# Reshaping a nanobody interface against a ParE toxin

The target was the ParE toxin of the type II toxin-antitoxin system parDE from Opitutae: MRIILRREAEIELIAAAQYYESIRPGLGAAFLNEAENAFGALVQFPAQWRVIQANVRRGLLRRFPYAFYYWEKIPREELEILSISHSKRHPLYWISRHES

The starting binder was a nanobody: EVQLVESGGGLVQPGGSLRLSCAASGYNFRYYEMGWYRQAPGKGREFVAAIGLFGGTDYADSVKGRFTISRDNSKNTVYLQMNSLRAEDTAVYYCAAQSVLNPSERYWGQGTQVTVSS

Backbone model:
């Protein structure tokens, strides 16, 4: 089981990391490290977060107000992260990524 | 800080395949977007492919479906698998690394020659 970020999600992740790094040196690295740890936990426990729409699940980072949306690509044994956004953003803003 | 060394270039017939490697050394390789660029004689350097921290990829239209970029963070290495090579793919191929946390920080390798001729 491996983690893949959709390109749009990687862009969002990088933008968030750059934002935090601009607030304080090292904070962007902390954000990326927490995201990596959260994604690593998905490899061990892919169903730990509830399904919110179709087959997509919503997880939350602990120390940063960010949500990530993911689904399991069968039979490829991949977990794909569709989006990563501030947790107050509209929860379905990513829906067109899943349909395309 | 980051040093990039390309390998795997060479002479190949049209329709053939090559796999390029780019070995990186330096701190925080994990936080760099990696890419491949190429420069043909008398032309500017052009984008070929990029791969993000967690595997998101992007390709130039001219190589989509023929080239595949990948990365192995445990080996600090980026690869470019080139299939169905054409004469117009002849160029020096450069590996590039760009810090996501400091976007002005970018590094280039010295390049590896790829020649496609019959």
């Amino acid at each position: 089981m491996r983690i893949i970020l959709r390109r749009e999600a990687e862009i969002e992740l990088i933008a968030a990391a750059q934002y935090y790094e601009s607030i304080r040196p090292g904070l962007g690295a902390a954000f990326l490290n927490e995201a990596e740890n959260a994604f690593g936990a998905l490899v061990q426990f892919p169903a730990q977060w509830r399904v919110i729409q179709a087959n997509v699940r919503r997880g939350l980072l602990r120390r940063f107000p960010y949500a990530f949306y993911y689904w399991e690509k069968i039979p490829r044994e991949e977990l794909e992260i569709l989006s990563i956004s501030h947790s107050k953003r509209h929860p379905l803003y990513w829906i067109s990524r899943h349909e395309s | 800080e980051v040093q990039l060394v390309e390998s795997g270039g060479g002479l190949v017939q049209p329709g053939g395949s090559l796999r390029l490697s780019c070995a990186a050394s330096g701190y925080n390789f994990r936080y760099y977007e990696m890419g491949w660029y190429r420069q043909a004689p008398g032309k500017g350097r052009e984008f070929v492919a990029a791969i993000g921290l967690f595997g998101g990829t992007d390709y130039a239209d001219s190589v989509k479906g023929r080239f595949t970029i990948s990365r192995d963070n445990s080996k600090n290495t980026v690869y470019l698998q080139m299939n169905s090579l054409r004469a117009e793919d002849t160029a020096v191929y450069y590996c590039a690394a760009q810090s996501v946390l400091n976007p002005s920080e970018r590094y280039w390798g010295q390049g590896t020659q790829v020649t496609v001729s019959s």

The site was largely helical, with a hydrophobic stretch (target Leu5, Leu13, Ile14, Ala17, Leu32 and Phe39) among charged residues (target Arg7, Glu10, Glu21 and Glu36). Numbering runs sequentially along each chain and follows no antibody scheme.

In the binder's CDR1, Arg30 and Glu33 formed salt bridges with target Glu36 and Arg7, respectively. CDR2 supplied Leu53 and Phe54, and CDR3 supplied Val100 and Leu101. All structures and outcomes here were computed rather than measured, and real binding may differ.

## 1. G52Y and F54I

For the G52Y and F54I variant, predicted binding strength shrank sharply. Binder Phe54 had nestled among target Leu5, Leu13, Glu36 and Phe39, while binder Gly52 grazed target Arg7 and Glu10. The variant could not be placed reliably, so ring loss and crowding were only plausible causes.

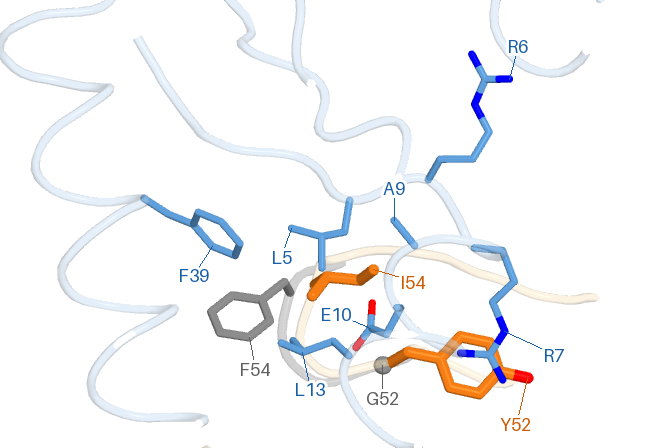
G52Y and F54I laid onto the earlier pose near target Leu5, Glu10 and Phe39, with old side chains gray, new ones orange and target residues blue. Here and below, any dashes link polar atoms that lie close in one sampled model; the text follows the consensus of the predictions, so the two can differ.

## 2. F54L and G55N

The likely effect of F54L and G55N was weaker modelled binding. Binder Gly55 had only brushed target Leu5 and Glu10, and no dependable pose emerged afterwards. Leucine kept position 54 hydrophobic but may have covered less surface than the ring.

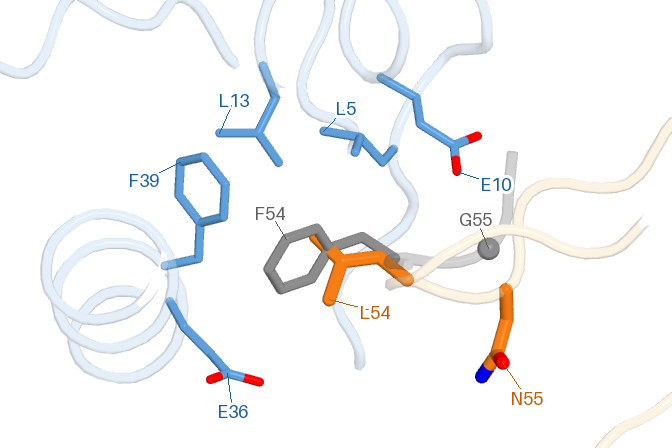
F54L and G55N beside target Leu5, Glu10, Leu13 and Phe39.

## 3. Y31F and L53P

The binder with Y31F and L53P was predicted to outbind the baseline, and replaced it. Losing its hydroxyl, binder residue 31 kept target Leu32 and traded Ala29 for Asn33. Binder residue 53 gave up target Leu32 and a backbone hydrogen bond to Glu10, resting instead on Ile14. Binder Phe54 now reached target Leu32. Proline may have usefully stiffened CDR2, though neither swap was tested alone.

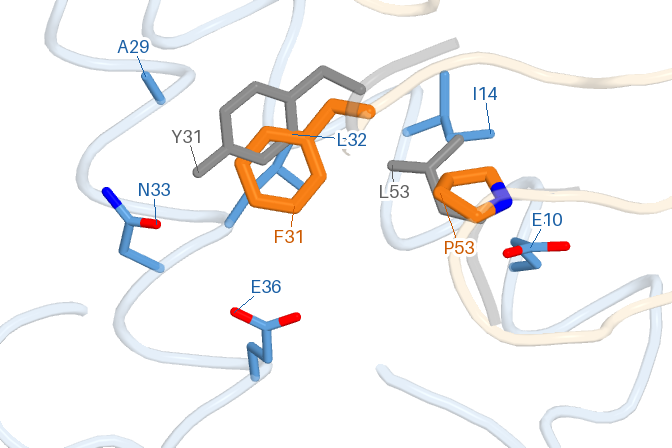
Y31F and L53P with target Glu10, Ile14, Leu32 and Asn33.

## 4. G56P and P103N

With G56P and P103N, computed binding strength fell. Binder Pro56 leaned on target Arg7 and Glu10 but, having no amide hydrogen, lacked glycine's backbone bond to Glu10. Binder Phe54 also lost target Glu36. New hydrogen bonds, from binder Asn103 to target Gln18 and binder Thr57 to target Arg7, apparently did not compensate.

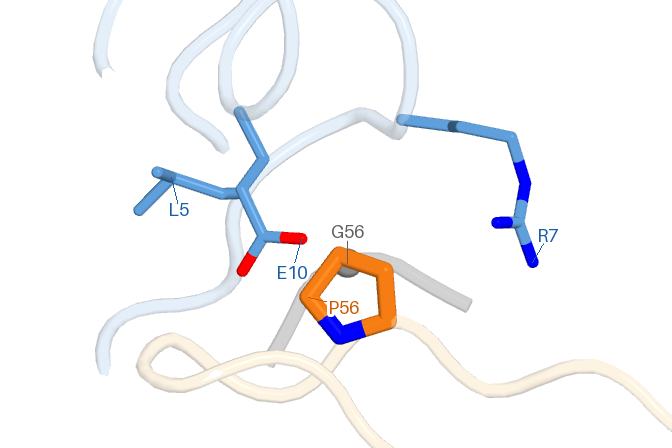
G56P near target Leu5, Arg7 and Glu10.

## 5. G52F and F54S

The expected effect of G52F and F54S was much weaker binding. No trustworthy pose remained. Serine probably could not replace the binder's ring against target Leu5, Leu13 and Leu32, and phenylalanine may have been too large for position 52.

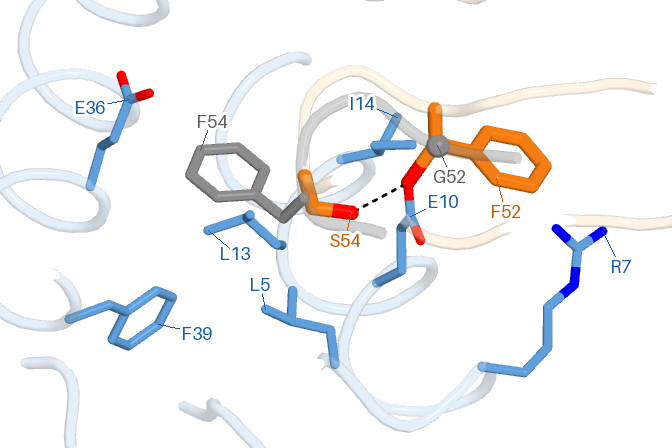
G52F and F54S among target Leu5, Arg7, Glu10 and Leu13.

## 6. F54K and P103G

The binder with F54K and P103G fell far short of the baseline in predicted binding, and its placement was uncertain. Binder Pro103 had hardly met target Gln18, so suspicion fell mainly on lysine, which brought a charge to the target's leucine patch.

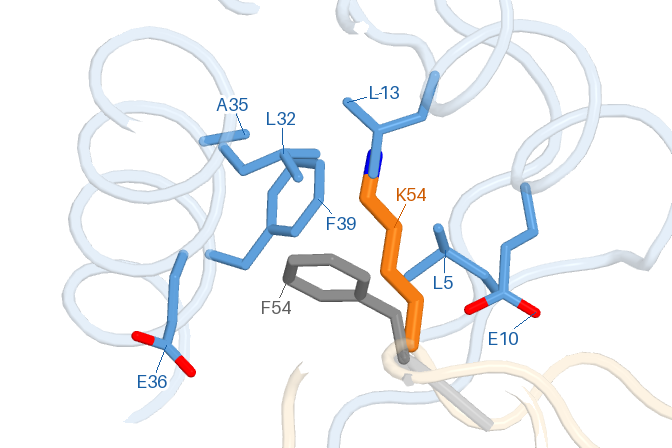
F54K laid onto the earlier pose, facing target Leu5, Leu13, Leu32 and Phe39.

## 7. E33K and L101K

For the E33K and L101K variant, modelled binding strength dropped steeply. With no reliable pose, either swap could be blamed. E33K put a positive charge where the binder had paired with target Arg7, and L101K charged a side chain that had lain across target Ala17, Glu21, Gly28, Ala29 and Leu32.

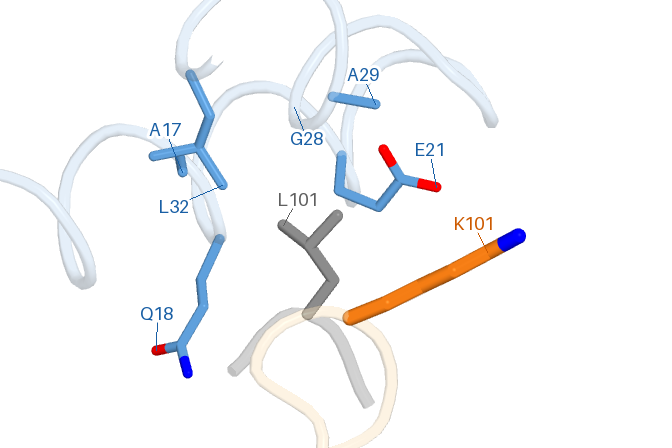
L101K laid onto the earlier pose by target Ala17, Glu21 and Leu32.

## 8. F31L and G52H

The predicted effect of F31L and G52H was far weaker binding. Binder Leu31 met target Ala29 instead of Leu32 and Asn33, while binder His52 pressed against target Glu10. Binder Arg30 lost its hydrogen bond to target Asn33, and binder Leu101 lost target Leu32, suggesting that the disturbance had spread.

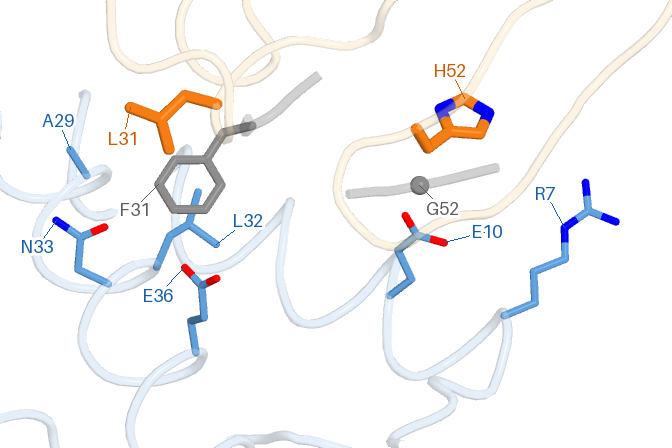
F31L and G52H with target Glu10, Ala29, Leu32 and Asn33.

## 9. V100I and L101F

The binder with V100I and L101F was predicted to underperform the baseline. Binder Ile100 preserved valine's contact with target Ile14 and its backbone bond to Gln18. Binder Phe101 kept most of leucine's neighbours but lost target Ala29, perhaps because a flat ring fitted that surface less well.

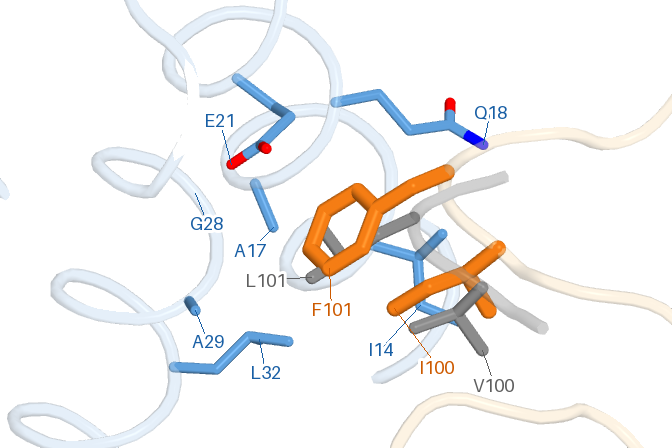
V100I and L101F against target Ile14, Gln18, Ala29 and Leu32.

## 10. G52Y and L101E

With G52Y and L101E, expected binding strength shrank greatly, and no convincing pose was found. Besides the added bulk at binder position 52, glutamate would have faced a largely nonpolar patch and the like charge of target Glu21.

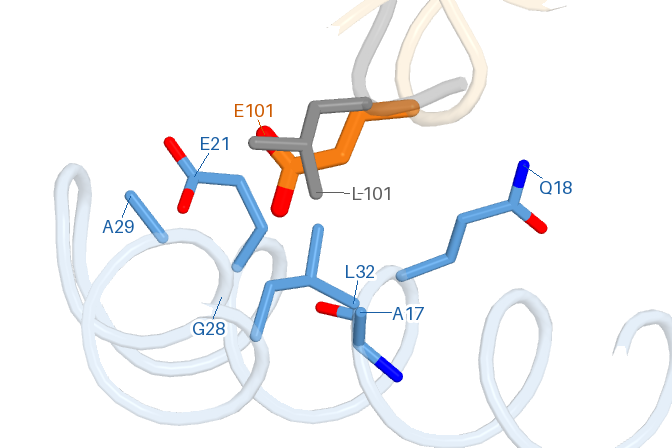
L101E laid onto the earlier pose near target Ala17, Glu21 and Leu32.

## 11. F31K and P53L

The computed effect of F31K and P53L was weaker binding. Binder Leu53 recovered its original contacts with target Glu10 and Leu32. Binder Lys31 lay along target Ala29 and Leu32 and hydrogen-bonded to Asn33. However, binder Arg30 and Phe54 lost target Asn33 and Leu32, respectively, so the arrangement from variant 3 seemed partly undone.

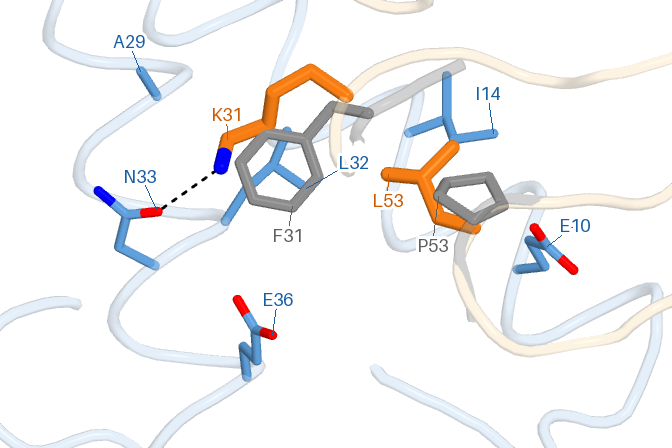
F31K and P53L beside target Glu10, Ile14, Leu32 and Asn33.

## 12. V100A and L101V

The binder with V100A and L101V trailed the baseline badly in predicted binding and had no dependable placement. Both side chains stayed hydrophobic but became shorter, probably too short to cover the target from Ile14 across to Leu32.

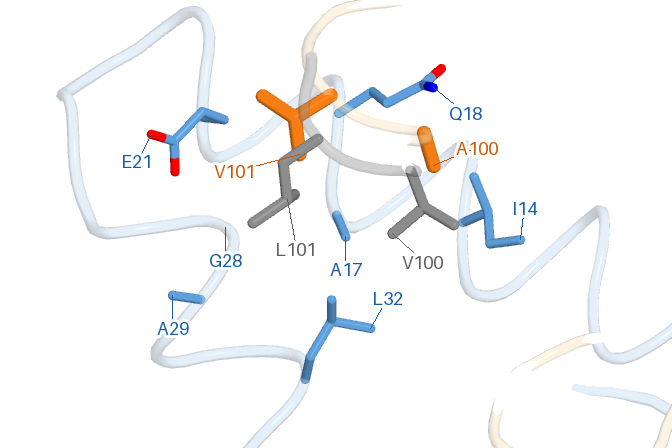
V100A and L101V laid onto the earlier pose by target Ile14, Ala17 and Leu32.

## 13. G52Y and P53S

For the G52Y and P53S variant, modelled binding strength fell heavily, leaving the pose unresolved. Serine removed the proline ring that had rested on target Ile14, and tyrosine may have crowded target Arg7 and Glu10.

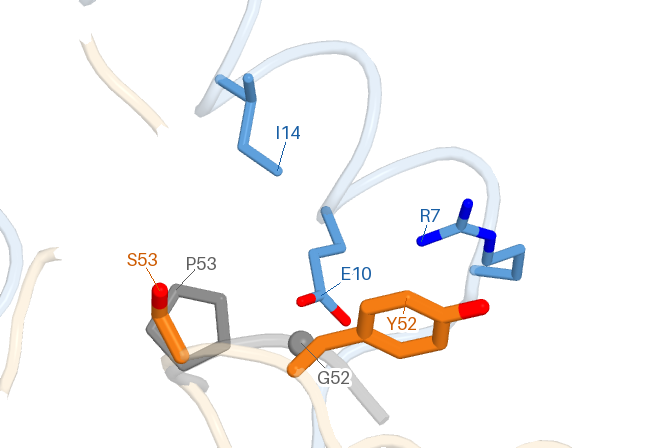
G52Y and P53S with target Arg7, Glu10 and Ile14.

## 14. R30L and L101F

The expected effect of R30L and L101F was much weaker binding, with no reliable pose. Leucine could not reproduce binder Arg30's salt bridge to target Glu36 or its hydrogen bond to Asn33. The loss in variant 9, which also carried L101F, had been milder, suggesting that the arginine mattered.

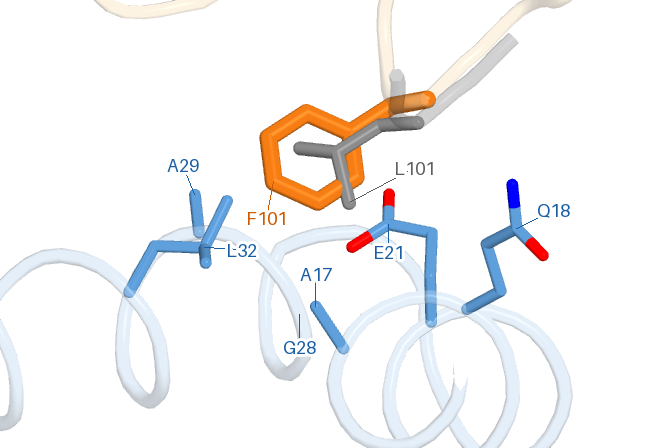
L101F laid onto the earlier pose among target Ala17, Glu21, Ala29 and Leu32.

## 15. F31Q and G52Y

The binder with F31Q and G52Y was predicted to underperform the baseline by a wide margin. Binder Gln31 merely skimmed target Ala29 and Leu32, and binder Tyr52 lay against target Glu10. Binder Arg30 and Phe54 again lost target Asn33 and Leu32, respectively. As with histidine, added contact at position 52 came alongside losses elsewhere.

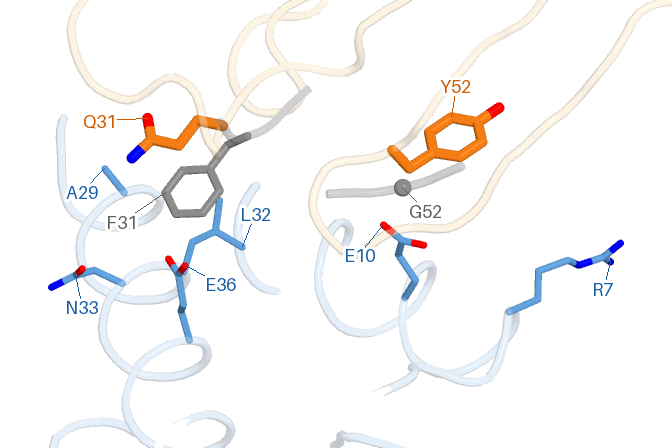
F31Q and G52Y near target Arg7, Glu10, Ala29 and Leu32.

## 16. G56S and T57S

For the G56S and T57S variant, predicted binding strength grew, and both swaps joined the baseline. Binder Gly56 had offered only a backbone bond to target Glu10. Serine fitted against both target Arg7 and Glu10, hydrogen-bonding to each through backbone and side chain, and binder Pro53 gained target Glu10. Binder residue 57 stayed marginal, making the new polar network the likelier, though unproven, cause.

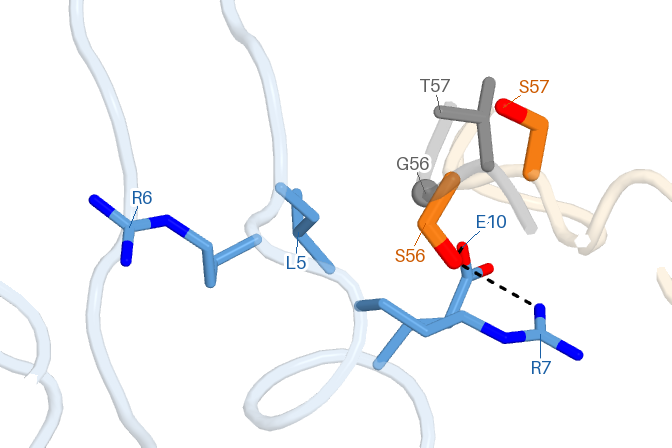
G56S and T57S beside target Arg6, Arg7 and Glu10.

## 17. F31W and Q98K

The computed effect of F31W and Q98K was stronger binding, and both were carried forward. Binder Trp31 kept target Leu32 and Asn33 and extended to Glu36, although binder Arg30 lost its bond to target Asn33. Binder residue 98 made no consistent target contact before or after. The broader ring offered the simpler explanation, but lysine could have acted indirectly.

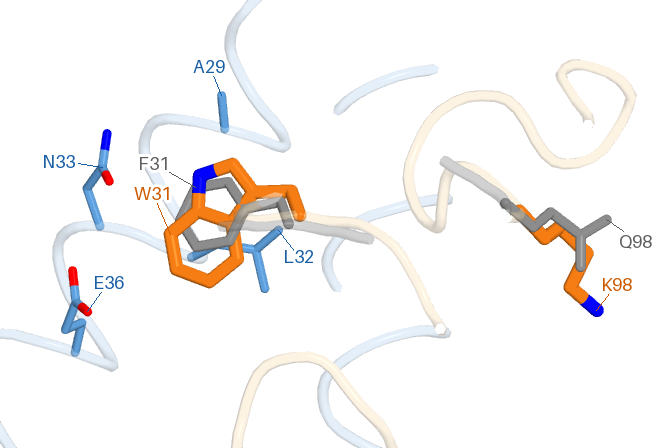
F31W and Q98K, with target Leu32, Asn33 and Glu36.

## 18. W31F and P53I

The binder with W31F and P53I fell far below the baseline in modelled binding. Binder Phe31 retreated to target Ala29 and Leu32, while binder Ile53 lost target Ile14 and scarcely reached Glu10. Binder Arg30 regained target Asn33, but target Arg7 lost its salt bridge with binder Glu33 and its hydrogen bonds with binder Ser56. Proline may have been holding that network in register.

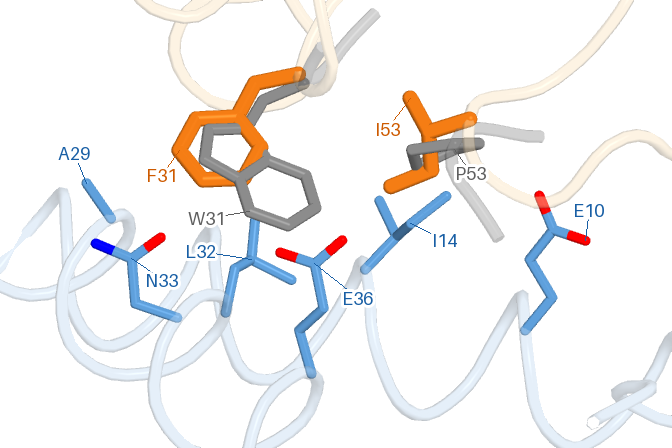
W31F and P53I with target Glu10, Ile14, Leu32 and Glu36.

## What this target wants from a binder

The best design was variant 17, carrying Y31W, L53P, G56S, T57S and Q98K relative to the start: EVQLVESGGGLVQPGGSLRLSCAASGYNFRWYEMGWYRQAPGKGREFVAAIGPFGSSDYADSVKGRFTISRDNSKNTVYLQMNSLRAEDTAVYYCAAKSVLNPSERYWGQGTQVTVSS

Its interface was modelled with confidence, and its predicted binding was far better than the starting design's.

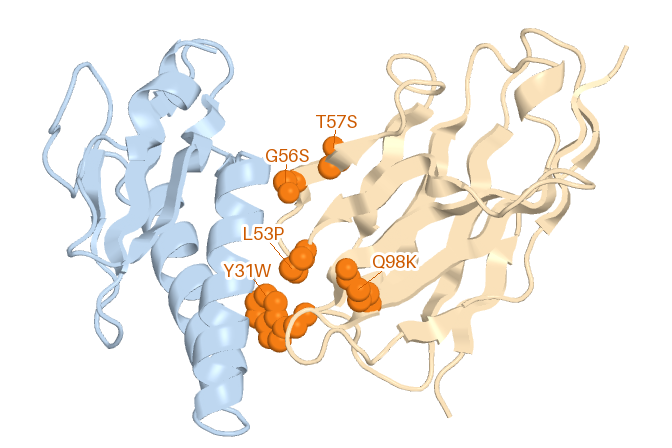
The final complex, with the target pale blue, the binder pale orange and side chains that differ from the start as orange spheres.

The predictions favored well-fitted hydrophobic side chains over the target's helices. Binder Phe54 covered target Leu5, Leu13 and Phe39, and binder Trp31 covered target Leu32, Asn33 and Glu36. Binder Pro53 and Val100 shared target Ile14, while binder Leu101 lay over target Ala17, Gly28, Ala29 and Leu32. The predictions also favored polar partners for the charges: binder Arg30 for target Glu36, binder Glu33 for target Arg7, and a small hydrogen-bonding serine at binder position 56 for target Arg7 and Glu10.

In the binder, they disfavored bulky replacements for Gly52, charge at 54 or 101, shorter side chains at 100 and 101, and loss of the rings at 31, 53 or 54. Every variant paired two swaps, so these preferences for single positions remain inferences.